# Side chains at the interface of a ferredoxin minibinder

The target is a ferredoxin from Clostridia, possibly a single domain of it: MKVRIDGKKIEANLGETILEAAKRAGVEIPTLCYNEAFGGQGVCRMCMVEVKEGDRKRLVASCTYPITGEIEVQTNTPELREIRRNIVTLLYRRAPNSDFMKKLYQEYEGTAVEPVDPEESCIMCRLCVKACEKVGAYAISTIMRGTEKRVATPFDEASPACIGCSACADICPTRSIAVRKENGRLEIWHKSFEMYRCEVCGNCFSTLPVKEHVREQLDFVVSGENLCPNCRRKKLAGDVAEVSKNK

The starting design is a 92-residue helical minibinder: QSLKEVFKKKKKNDFFHKIGRKEGSYNIIAIATEKFYKVMDKEFSSLSPEAQEKFKELEKQIQELGKYESYEDADDVLETIFDIREEIEKLL

Co-folded model of the target and the binder:
């Protein structure tokens, strides 16, 4: 079916979101709570766009709005820019203490606000929670209300569900999740993990729970070598070069 | 193990790539890349000519990936590998 995004004609797939169609067409729509691995959450509202369908206009979250008919979309109207400025201003009020938010606040020309907690860095985007869910660990969630809302493990204690993969810290745009690696151990979410070492280079690269999780979830028979990603990648490259040479 | 099973599991493995790049995530990515390559190589003759050409491109990118000292330095090559894998999936 055909849609128009910022005047550009695009062939859209049935059930594809407006955000997905825009990305395929090279049209930028800002997001804070979106990741390709799990899609949009619709919570940050940065992805708001204007949709015209017949005579009707309305604002929708592009990251969750499915395309089911012919629509016209505008991604960057004066009203949308003001909405995004207001959203960024409010997020900065909550969480001023990160390079990410300081840059975003400047970029969107945020208005003057008094931060709630000058030391807070978490914007409550929930990307970390979704990453942990997608891993299958379910070790963290949002708790509390209002300005005290935060991400935590149950009871702020080490969770048996946490495997030490650090996916939550990797996805966090404000780097609000602490990971410590010292003396062959990884510490995250009140939990300490002993790390494996690579058989080739000796570098620490994984935890036992992650290794077991990979074996169970991927159902792959690997070479039986205990190789870090760098050494495994170099070995594979050599193997591929040998196969390609003999072809 | 079939190509459909490999691509079914690919979405879970690609999750770690898309959410971030650190040593634990790269371990999963490296294992999944190795498995994907081995299954595709075994099934090569059954691929369409277009998929065969994309697989040859994948082989070149895997070799390029091995020239770097770290995954962090090879980010563009890794992104290309994931793009090629998705293109191959669409051709199957």
């Amino acid at each position: 079916m055909k849609v128009r995004i910022d005047g550009k004609k695009i062939e859209a797939n049935l059930g594809e979101t407006i955000l997905e169609a825009a990305k395929r067409a090279g049209v930028e729509i800002p997001t804070l709570c979106y990741n390709e691995a799990f899609g949009g959450q619709g919570v940050c509202r940065m992805c708001m766009v204007e949709v015209k369908e017949g005579d009707r206009k309305r604002l929708v979250a592009s990251c969750t709005y499915p395309i089911t008919g012919e629509i016209e979309v505008q991604t960057n109207t004066p009203e949308l820019r003001e909405i995004r400025r207001n959203i960024v201003t409010l997020l900065y009020r909550r969480a001023p203490n990160s390079d990410f938010m300081k840059k975003l606040y400047q970029e969107y020309e945020g208005t003057a606000v008094e931060p709630v907690d000058p030391e807070e860095s978490c914007i409550m985007c929930r990307l970390c929670v979704k990453a942990c869910e997608k891993v299958g660990a379910y070790a963290i969630s949002t708790i509390m209300r209002g300005t005290e809302k935060r991400v935590a493990t149950p009871f702020d204690e080490a969770s048996p569900a946490c495997i030490g993969c650090s996916a939550c810290a990797d996805i966090c745009p404000t780097r609000s999740i602490a990971v410590r690696k010292e003396n062959g151990r990884l510490e995250i979410w009140h939990k300490s993990f002993e790390m494996y070492r690579c058989e080739v280079c000796g570098n620490c690269f994984s935890t036992l729970p992650v290794k077991e999780h990979v074996r169970e979830q991927l159902d792959f028979v690997v070479s039986g070598e205990n190789l870090c990603p760098n050494c495994r990648r170099k070995k594979l490259a050599g193997d591929v070069a040998e196969v390609s040479k003999n072809k | 193990q079939s190509l459909k099973e490999v691509f079914k599991k690919k979405k879970k493995n690609d999750f770690f790539h898309k959410i971030g790049r650190k040593e634990g995530s790269y371990n999963i990515i490296a294992i999944a890349t190795e498995k994907f390559y081995k299954v595709m190589d075994k099934e090569f003759s059954s691929l369409s000519p277009e998929a065969q050409e994309k697989f040859k491109e994948l082989e070149k990118q895997i070799q390029e990936l091995g020239k770097y000292e770290s995954y962090e330095d090879a980010d563009d090559v890794l992104e290309t590998i994931f793009d090629i894998r998705e293109e191959i999936e669409k051709l199957l």

The binder's first helix lays Phe15, Phe16 and Ile19 across a patch including target Val135 and Ile171. Its second runs past target Phe205, Pro229 and Leu236. The third helix and following loop reach target Val240 and Arg233, and the fourth meets target Asn230.

All structures and outcomes here come from computer prediction, with nothing measured in an experiment. Each step mutates the binder's parent sequence, meaning the best design so far.

## 1. Position 33

Problem: What does changing threonine 33 to aspartate do?

Solution: It scores far below the parent sequence. In the second helix, threonine grazes target Leu236, while the variant cannot be placed reliably. A charge is probably costly beside that nonpolar side chain.

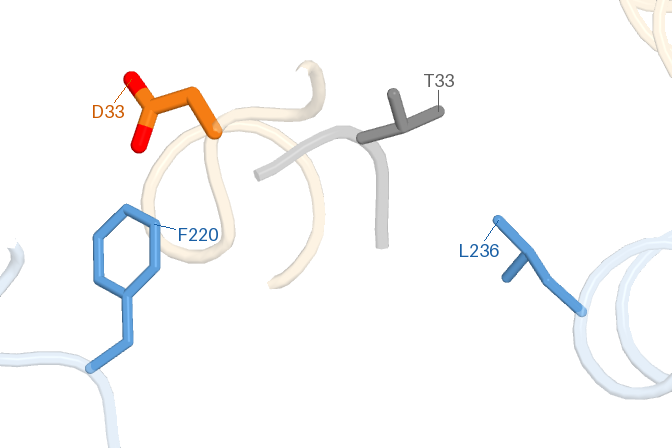
Threonine 33 to aspartate, overlaid on the parent's pose near target Phe220 and Leu236, with the old side chain gray, the new orange and target residues blue. Here and below, any dashes link polar atoms that lie close in one sampled model; some don't hold up in repeat predictions, and the text doesn't count them.

## 2. Position 23

Problem: How does glutamate 23 to proline fare?

Solution: It scores below the parent sequence. A salt bridge from the second helix to target Lys181 gives way to a faint touch on target Pro229, apparently a poor trade.

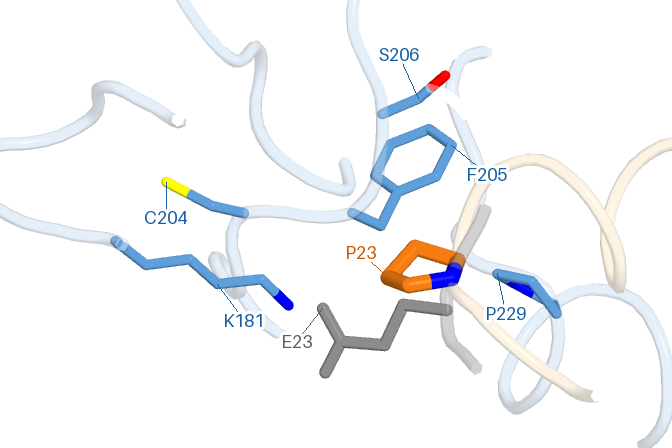
Glutamate 23 to proline, near target Lys181, Phe205 and Pro229.

## 3. Positions 13, 19 and 37

Problem: What follows from asparagine 13 to tyrosine, isoleucine 19 to phenylalanine and tyrosine 37 to phenylalanine?

Solution: The trio scores below the parent sequence. The original residues meet target Leu218, Ala167 with Ile171, and Val240, respectively. A ring at 19 might crowd its site, but the variant's placement is uncertain and no mutation can be singled out.

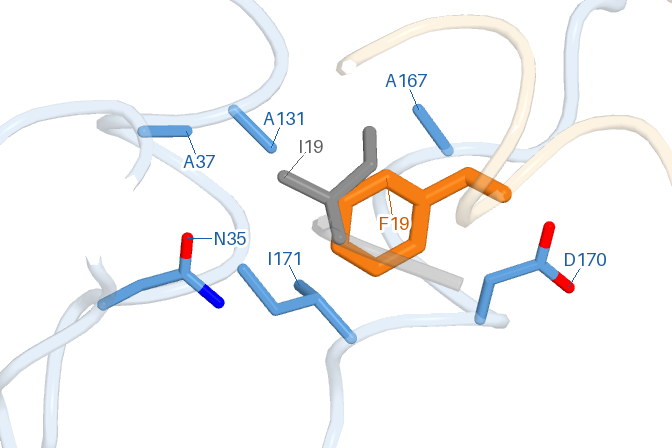
Isoleucine 19 to phenylalanine, overlaid on the parent's pose near target Ala167 and Ile171.

## 4. Positions 35, 68 and 70

Problem: What about lysine 35 to phenylalanine, tyrosine 68 to phenylalanine and serine 70 to glutamine?

Solution: Together they score far below the parent sequence. Beforehand, Lys35 rests against target Phe220, Tyr68's backbone hydrogen-bonds to target Arg233, and Ser70 skims target Asn230 and Arg233. No dependable arrangement emerges afterward, leaving the cause open.

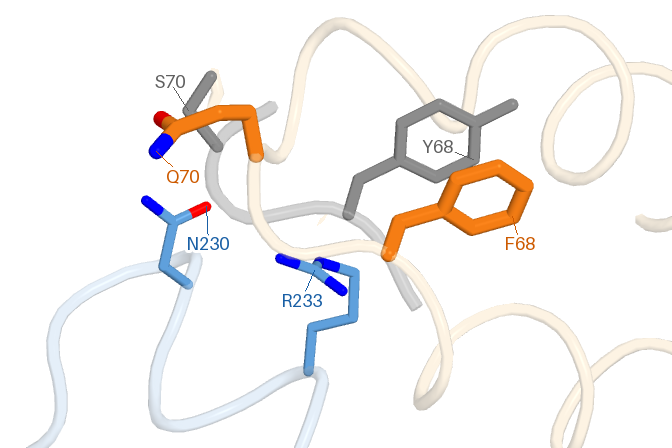
Tyrosine 68 to phenylalanine and serine 70 to glutamine, near target Asn230 and Arg233.

## 5. Position 71

Problem: How does tyrosine 71 to phenylalanine compare?

Solution: It scores far below the parent sequence, with no trustworthy placement. This fourth-helix tyrosine lies against target Pro229 and Arg233, and its backbone bonds to target Asn230. Only the hydroxyl is removed, and these contacts do not explain why that matters so much.

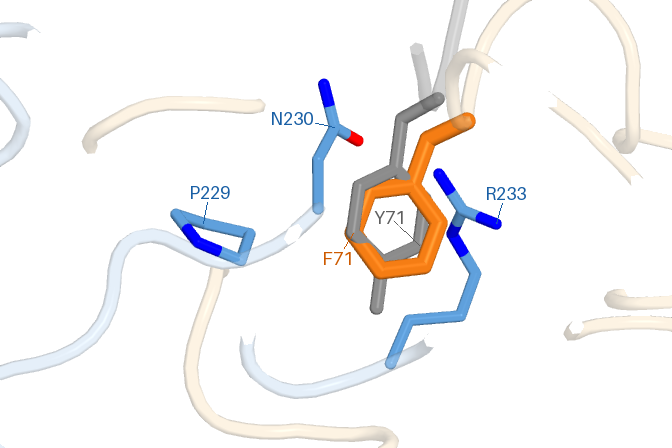
Tyrosine 71 to phenylalanine, near target Pro229, Asn230 and Arg233.

## 6. Position 13

Problem: What does asparagine 13 to tyrosine do alone?

Solution: It scores above the parent sequence and is carried forward. Both residues contact target Leu218 from the first helix, but a ring probably covers the leucine more fully. The gain comes despite binder Ile31 losing target Val222, and suggests that step 3 suffers from including its other mutations.

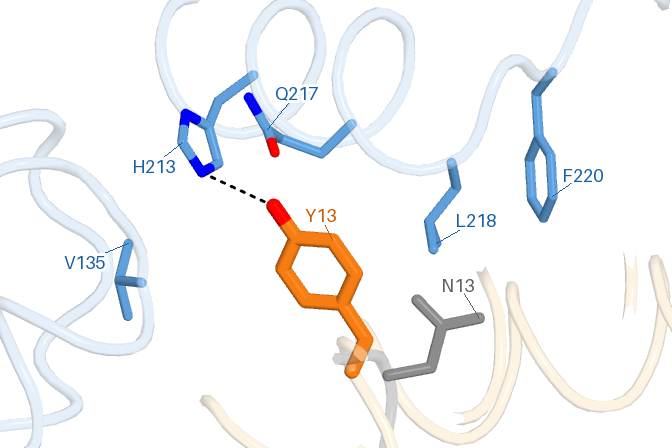
Asparagine 13 to tyrosine, near target Gln217 and Leu218.

## 7. Position 63

Problem: Where does glutamine 63 to isoleucine land?

Solution: It scores about level with the parent sequence and is not kept. Either side chain reaches target Val240 and Ala241 from the third helix, so extra hydrophobicity seems to add little.

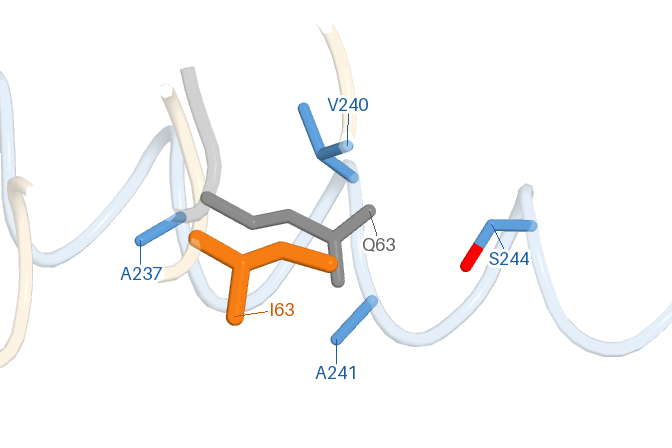
Glutamine 63 to isoleucine, near target Val240 and Ala241.

## 8. Position 19

Problem: What is the effect of isoleucine 19 to valine?

Solution: The variant scores below the parent sequence. Isoleucine spans target Ala167 and Ile171, whereas valine, one carbon smaller, reaches only the latter and probably leaves a gap.

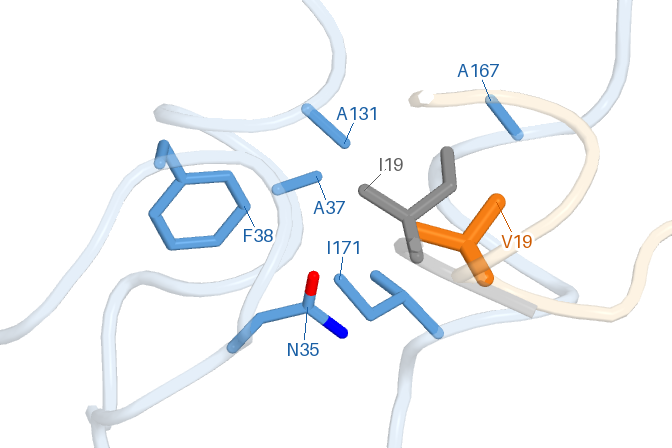
Isoleucine 19 to valine, near target Ala167 and Ile171.

## 9. Positions 17, 32 and 56

Problem: How do histidine 17 to phenylalanine, alanine 32 to glycine and lysine 56 to glutamate fare?

Solution: They score far below the parent sequence, and no reliable complex is predicted. His17 and Lys56 have no steady target partners, and Ala32 just brushes target Leu218 and Phe220. Flexible glycine may destabilize the second helix, though it is not tested alone.

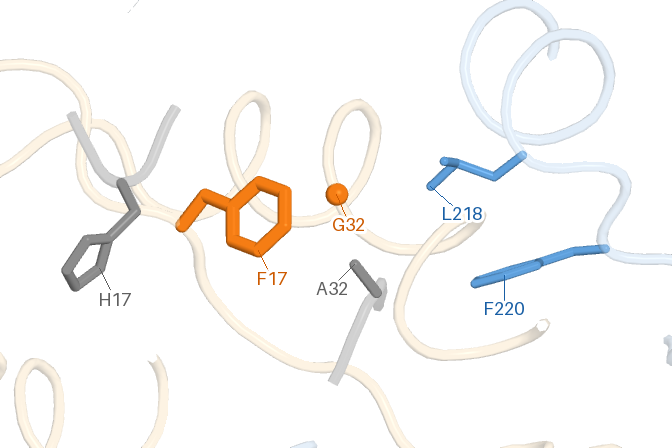
Alanine 32 to glycine and histidine 17 to phenylalanine, overlaid on the parent's pose with target Leu218 and Phe220.

## 10. Positions 25, 35 and 71

Problem: What comes of serine 25 to tyrosine, lysine 35 to tyrosine and tyrosine 71 to leucine?

Solution: This set scores far below the parent sequence, its position on the target unresolved. Originally, Ser25 grazes target Asp170, Lys35 meets target Phe220, and Tyr71 covers target Pro229 and Arg233. Step 5 makes losing Tyr71 a plausible cause, but the others may contribute.

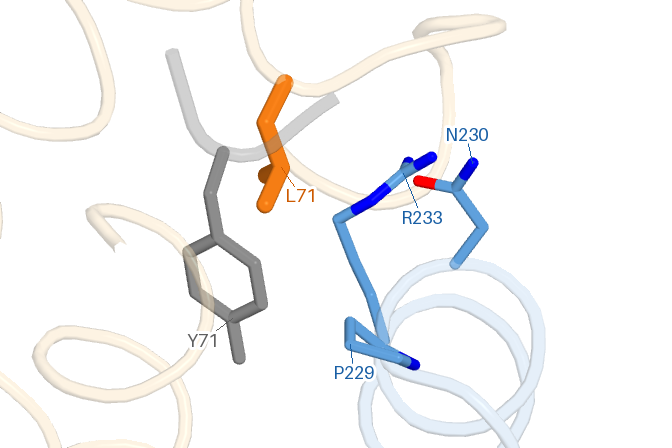
Tyrosine 71 to leucine, near target Pro229, Asn230 and Arg233.

## 11. Positions 22, 24 and 30

Problem: What about lysine 22 to serine, glycine 24 to glutamine and alanine 30 to tyrosine?

Solution: The combination scores above the parent sequence, and all three are kept. In the loop, Ser22 hydrogen-bonds to target Asp170 and removes a positive charge near target Arg175. Gln24 trades glycine's backbone bond to target Asp170 for a bond to target Gly164's backbone, and nestles against target Cys165 and Ser206. Tyr30 adds target Arg233 to alanine's contacts with target Pro229 and Arg232, although binder Tyr71 loses its contact with target Arg233. Reduced repulsion and fuller packing could both help.

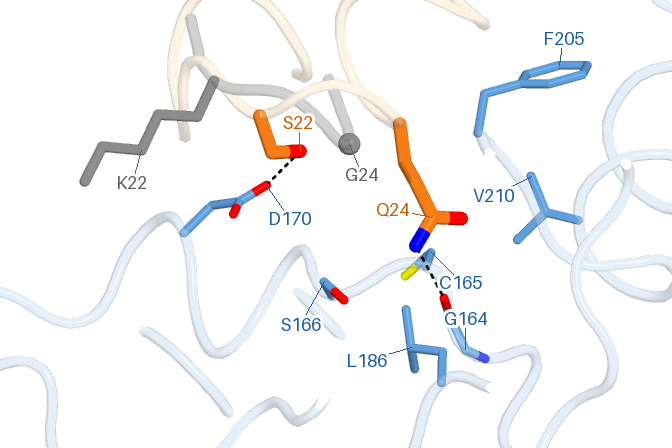
Glycine 24 to glutamine and lysine 22 to serine, near target Gly164, Cys165 and Asp170.

## 12. Position 44

Problem: What does phenylalanine 44 to glutamate do?

Solution: It scores about even with the parent sequence, which stays. Phenylalanine has no steady partner, while glutamate forms a salt bridge with target Lys247. Binder Asp41 and Glu59 pair with that lysine from the start, so another acid may be redundant.

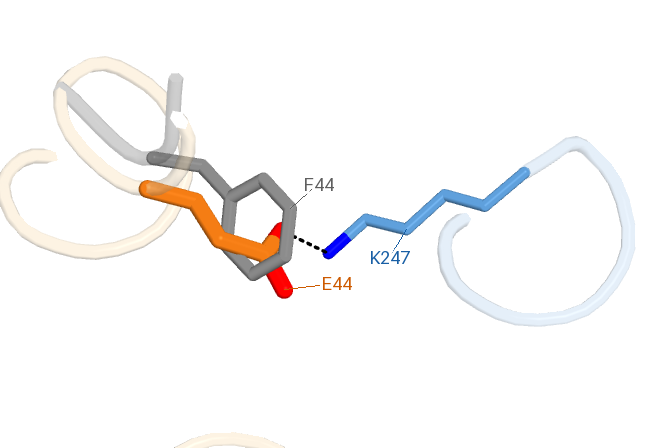
Phenylalanine 44 to glutamate, near target Lys247.

## 13. Position 10

Problem: How does lysine 10 to valine compare?

Solution: It scores above the parent sequence and replaces it. Lysine makes no lasting target contact from the first helix, and valine only brushes target Leu218, which hardly explains the gain. Elsewhere, three salt bridges vanish, including binder Glu23's with target Lys181. Binder Gln24 and Asn27 gain hydrogen bonds to target Ser206 and Arg232, respectively, so the benefit may be indirect.

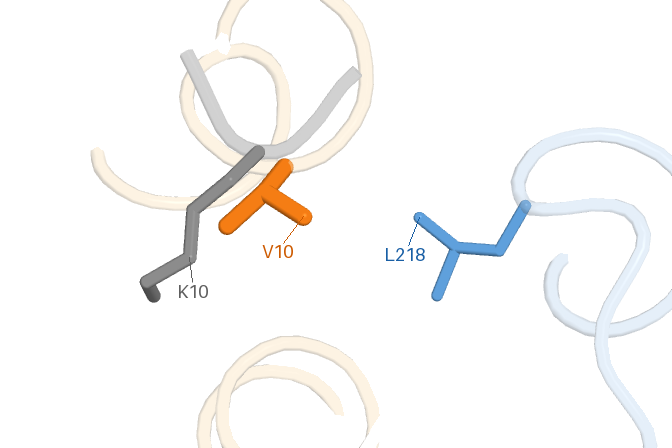
Lysine 10 to valine, near target Leu218.

## 14. Position 24

Problem: Where does glutamine 24 to tyrosine land?

Solution: It scores below the parent sequence. The ring lies against target Val135, Cys165 and Val210 but gives up the hydrogen bonds to target Gly164 and Ser206. Binder Ile19 also loses target Ala167. The new packing apparently cannot repay these losses.

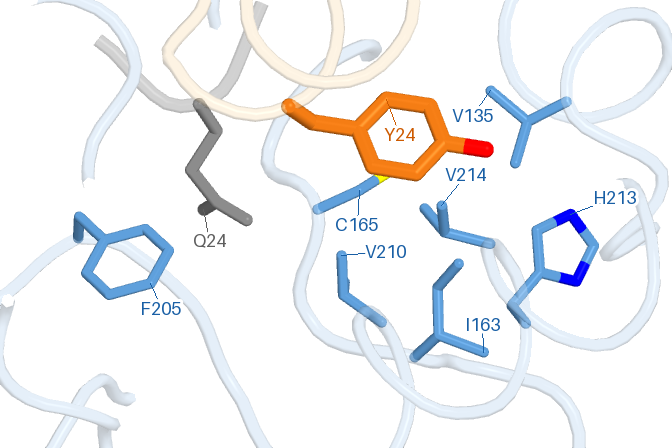
Glutamine 24 to tyrosine, near target Val135, Cys165 and Val210.

## 15. Positions 21, 28 and 70

Problem: What follows from arginine 21 to lysine, isoleucine 28 to phenylalanine and serine 70 to glutamate?

Solution: They score roughly level with the parent sequence and are set aside. Position 21 still lacks a steady partner. Phe28 adds target Cys165 to isoleucine's contacts with target Val210 and Val214, and Glu70 turns a light touch on target Asn230 into a hydrogen bond. Binder Asn27 loses target Pro229 and Arg232, perhaps offsetting the gains.

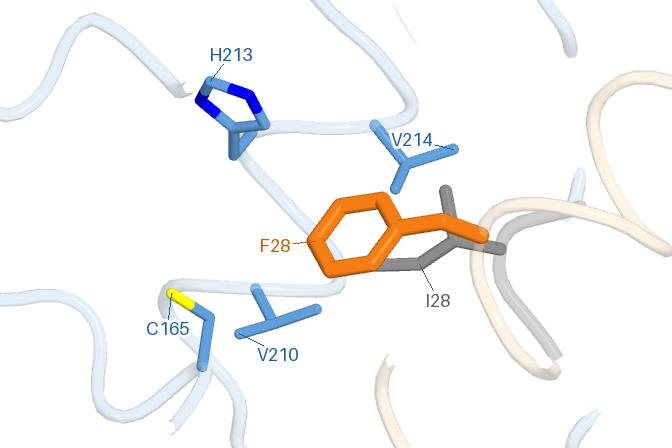
Isoleucine 28 to phenylalanine, near target Cys165, Val210 and Val214.

## 16. Positions 23, 44 and 68

Problem: How do glutamate 23 to proline, phenylalanine 44 to glutamate and tyrosine 68 to phenylalanine fare?

Solution: The variant scores about the same as the parent sequence and is not adopted. Pro23 preserves contacts with target Phe205 and Pro229, Glu44 again pairs with target Lys247, and Phe68 retains the backbone bond to target Arg233. Unlike in step 2, Glu23 has no salt bridge to lose, which may be why proline is tolerated.

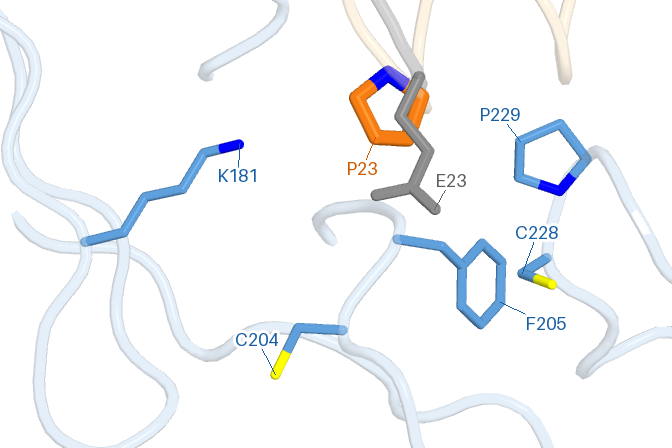
Glutamate 23 to proline, near target Lys181, Phe205 and Pro229.

## 17. Position 30

Problem: What is the effect of tyrosine 30 to phenylalanine?

Solution: It scores on a par with the parent sequence, so tyrosine stays. Both rings lie against target Pro229, Arg232 and Arg233, suggesting that this hydroxyl is dispensable.

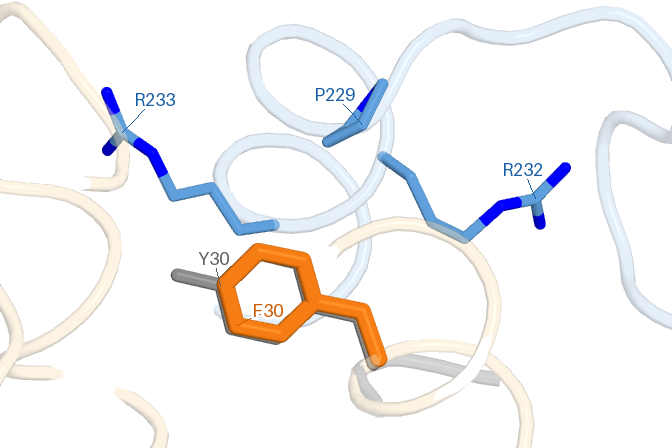
Tyrosine 30 to phenylalanine, near target Pro229, Arg232 and Arg233.

## 18. Position 12

Problem: What does lysine 12 to valine do?

Solution: It scores about level with the parent sequence and is not kept. A hydrogen bond to target Gln217 gives way to a glancing contact with target Lys134. That bond probably contributes little, perhaps because water can replace it.

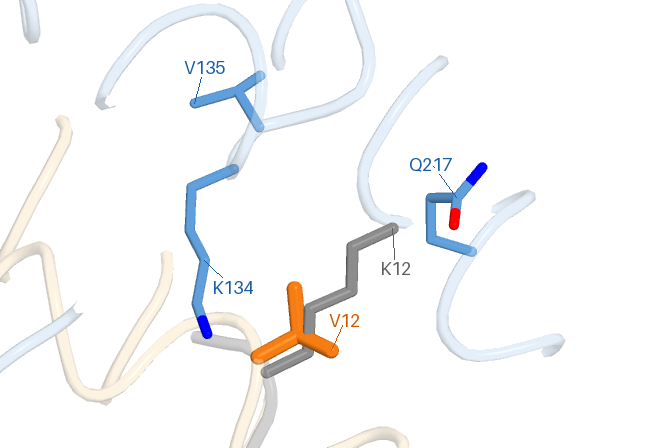
Lysine 12 to valine, near target Lys134, Val135 and Gln217.

## What this target wants

The best design comes from step 13 and scores far above the start, with a confidently predicted interface. It carries Val10, Tyr13, Ser22, Gln24 and Tyr30: QSLKEVFKKVKKYDFFHKIGRSEQSYNIIYIATEKFYKVMDKEFSSLSPEAQEKFKELEKQIQELGKYESYEDADDVLETIFDIREEIEKLL

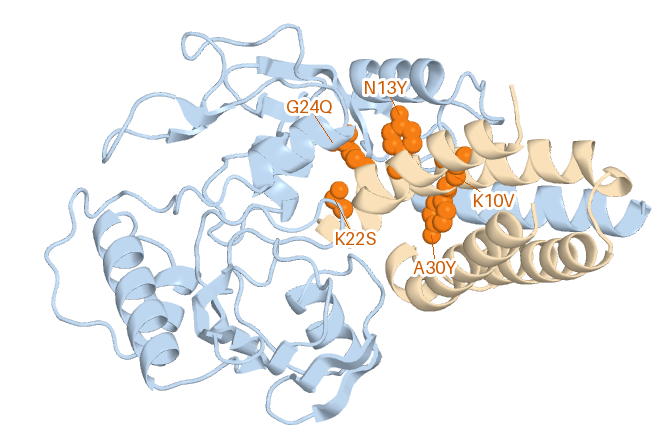
The final complex, with the target pale blue, the binder pale orange and side chains that differ from the start as orange spheres.

Along the binder's first helix, the predictions favor tyrosine at 13 against target Leu218, valine over lysine at 10, and isoleucine at 19 spanning target Ala167 and Ile171. Further on, they favor a group introduced together: serine at 22 beside target Asp170, hydrogen-bonding glutamine at 24 by target Gly164 and Ser206, and an aromatic ring at 30 over target Pro229, Arg232 and Arg233. At 71 they strongly prefer tyrosine, even to phenylalanine.

They argue against aspartate at 33, shrinking 19 to valine, and tyrosine at 24. Glycine at 32 and rings at 19 or 35 are suspect, though tested only in combination. An extra salt bridge from 44 or a more hydrophobic residue at 63 brings no clear gain in predicted binding.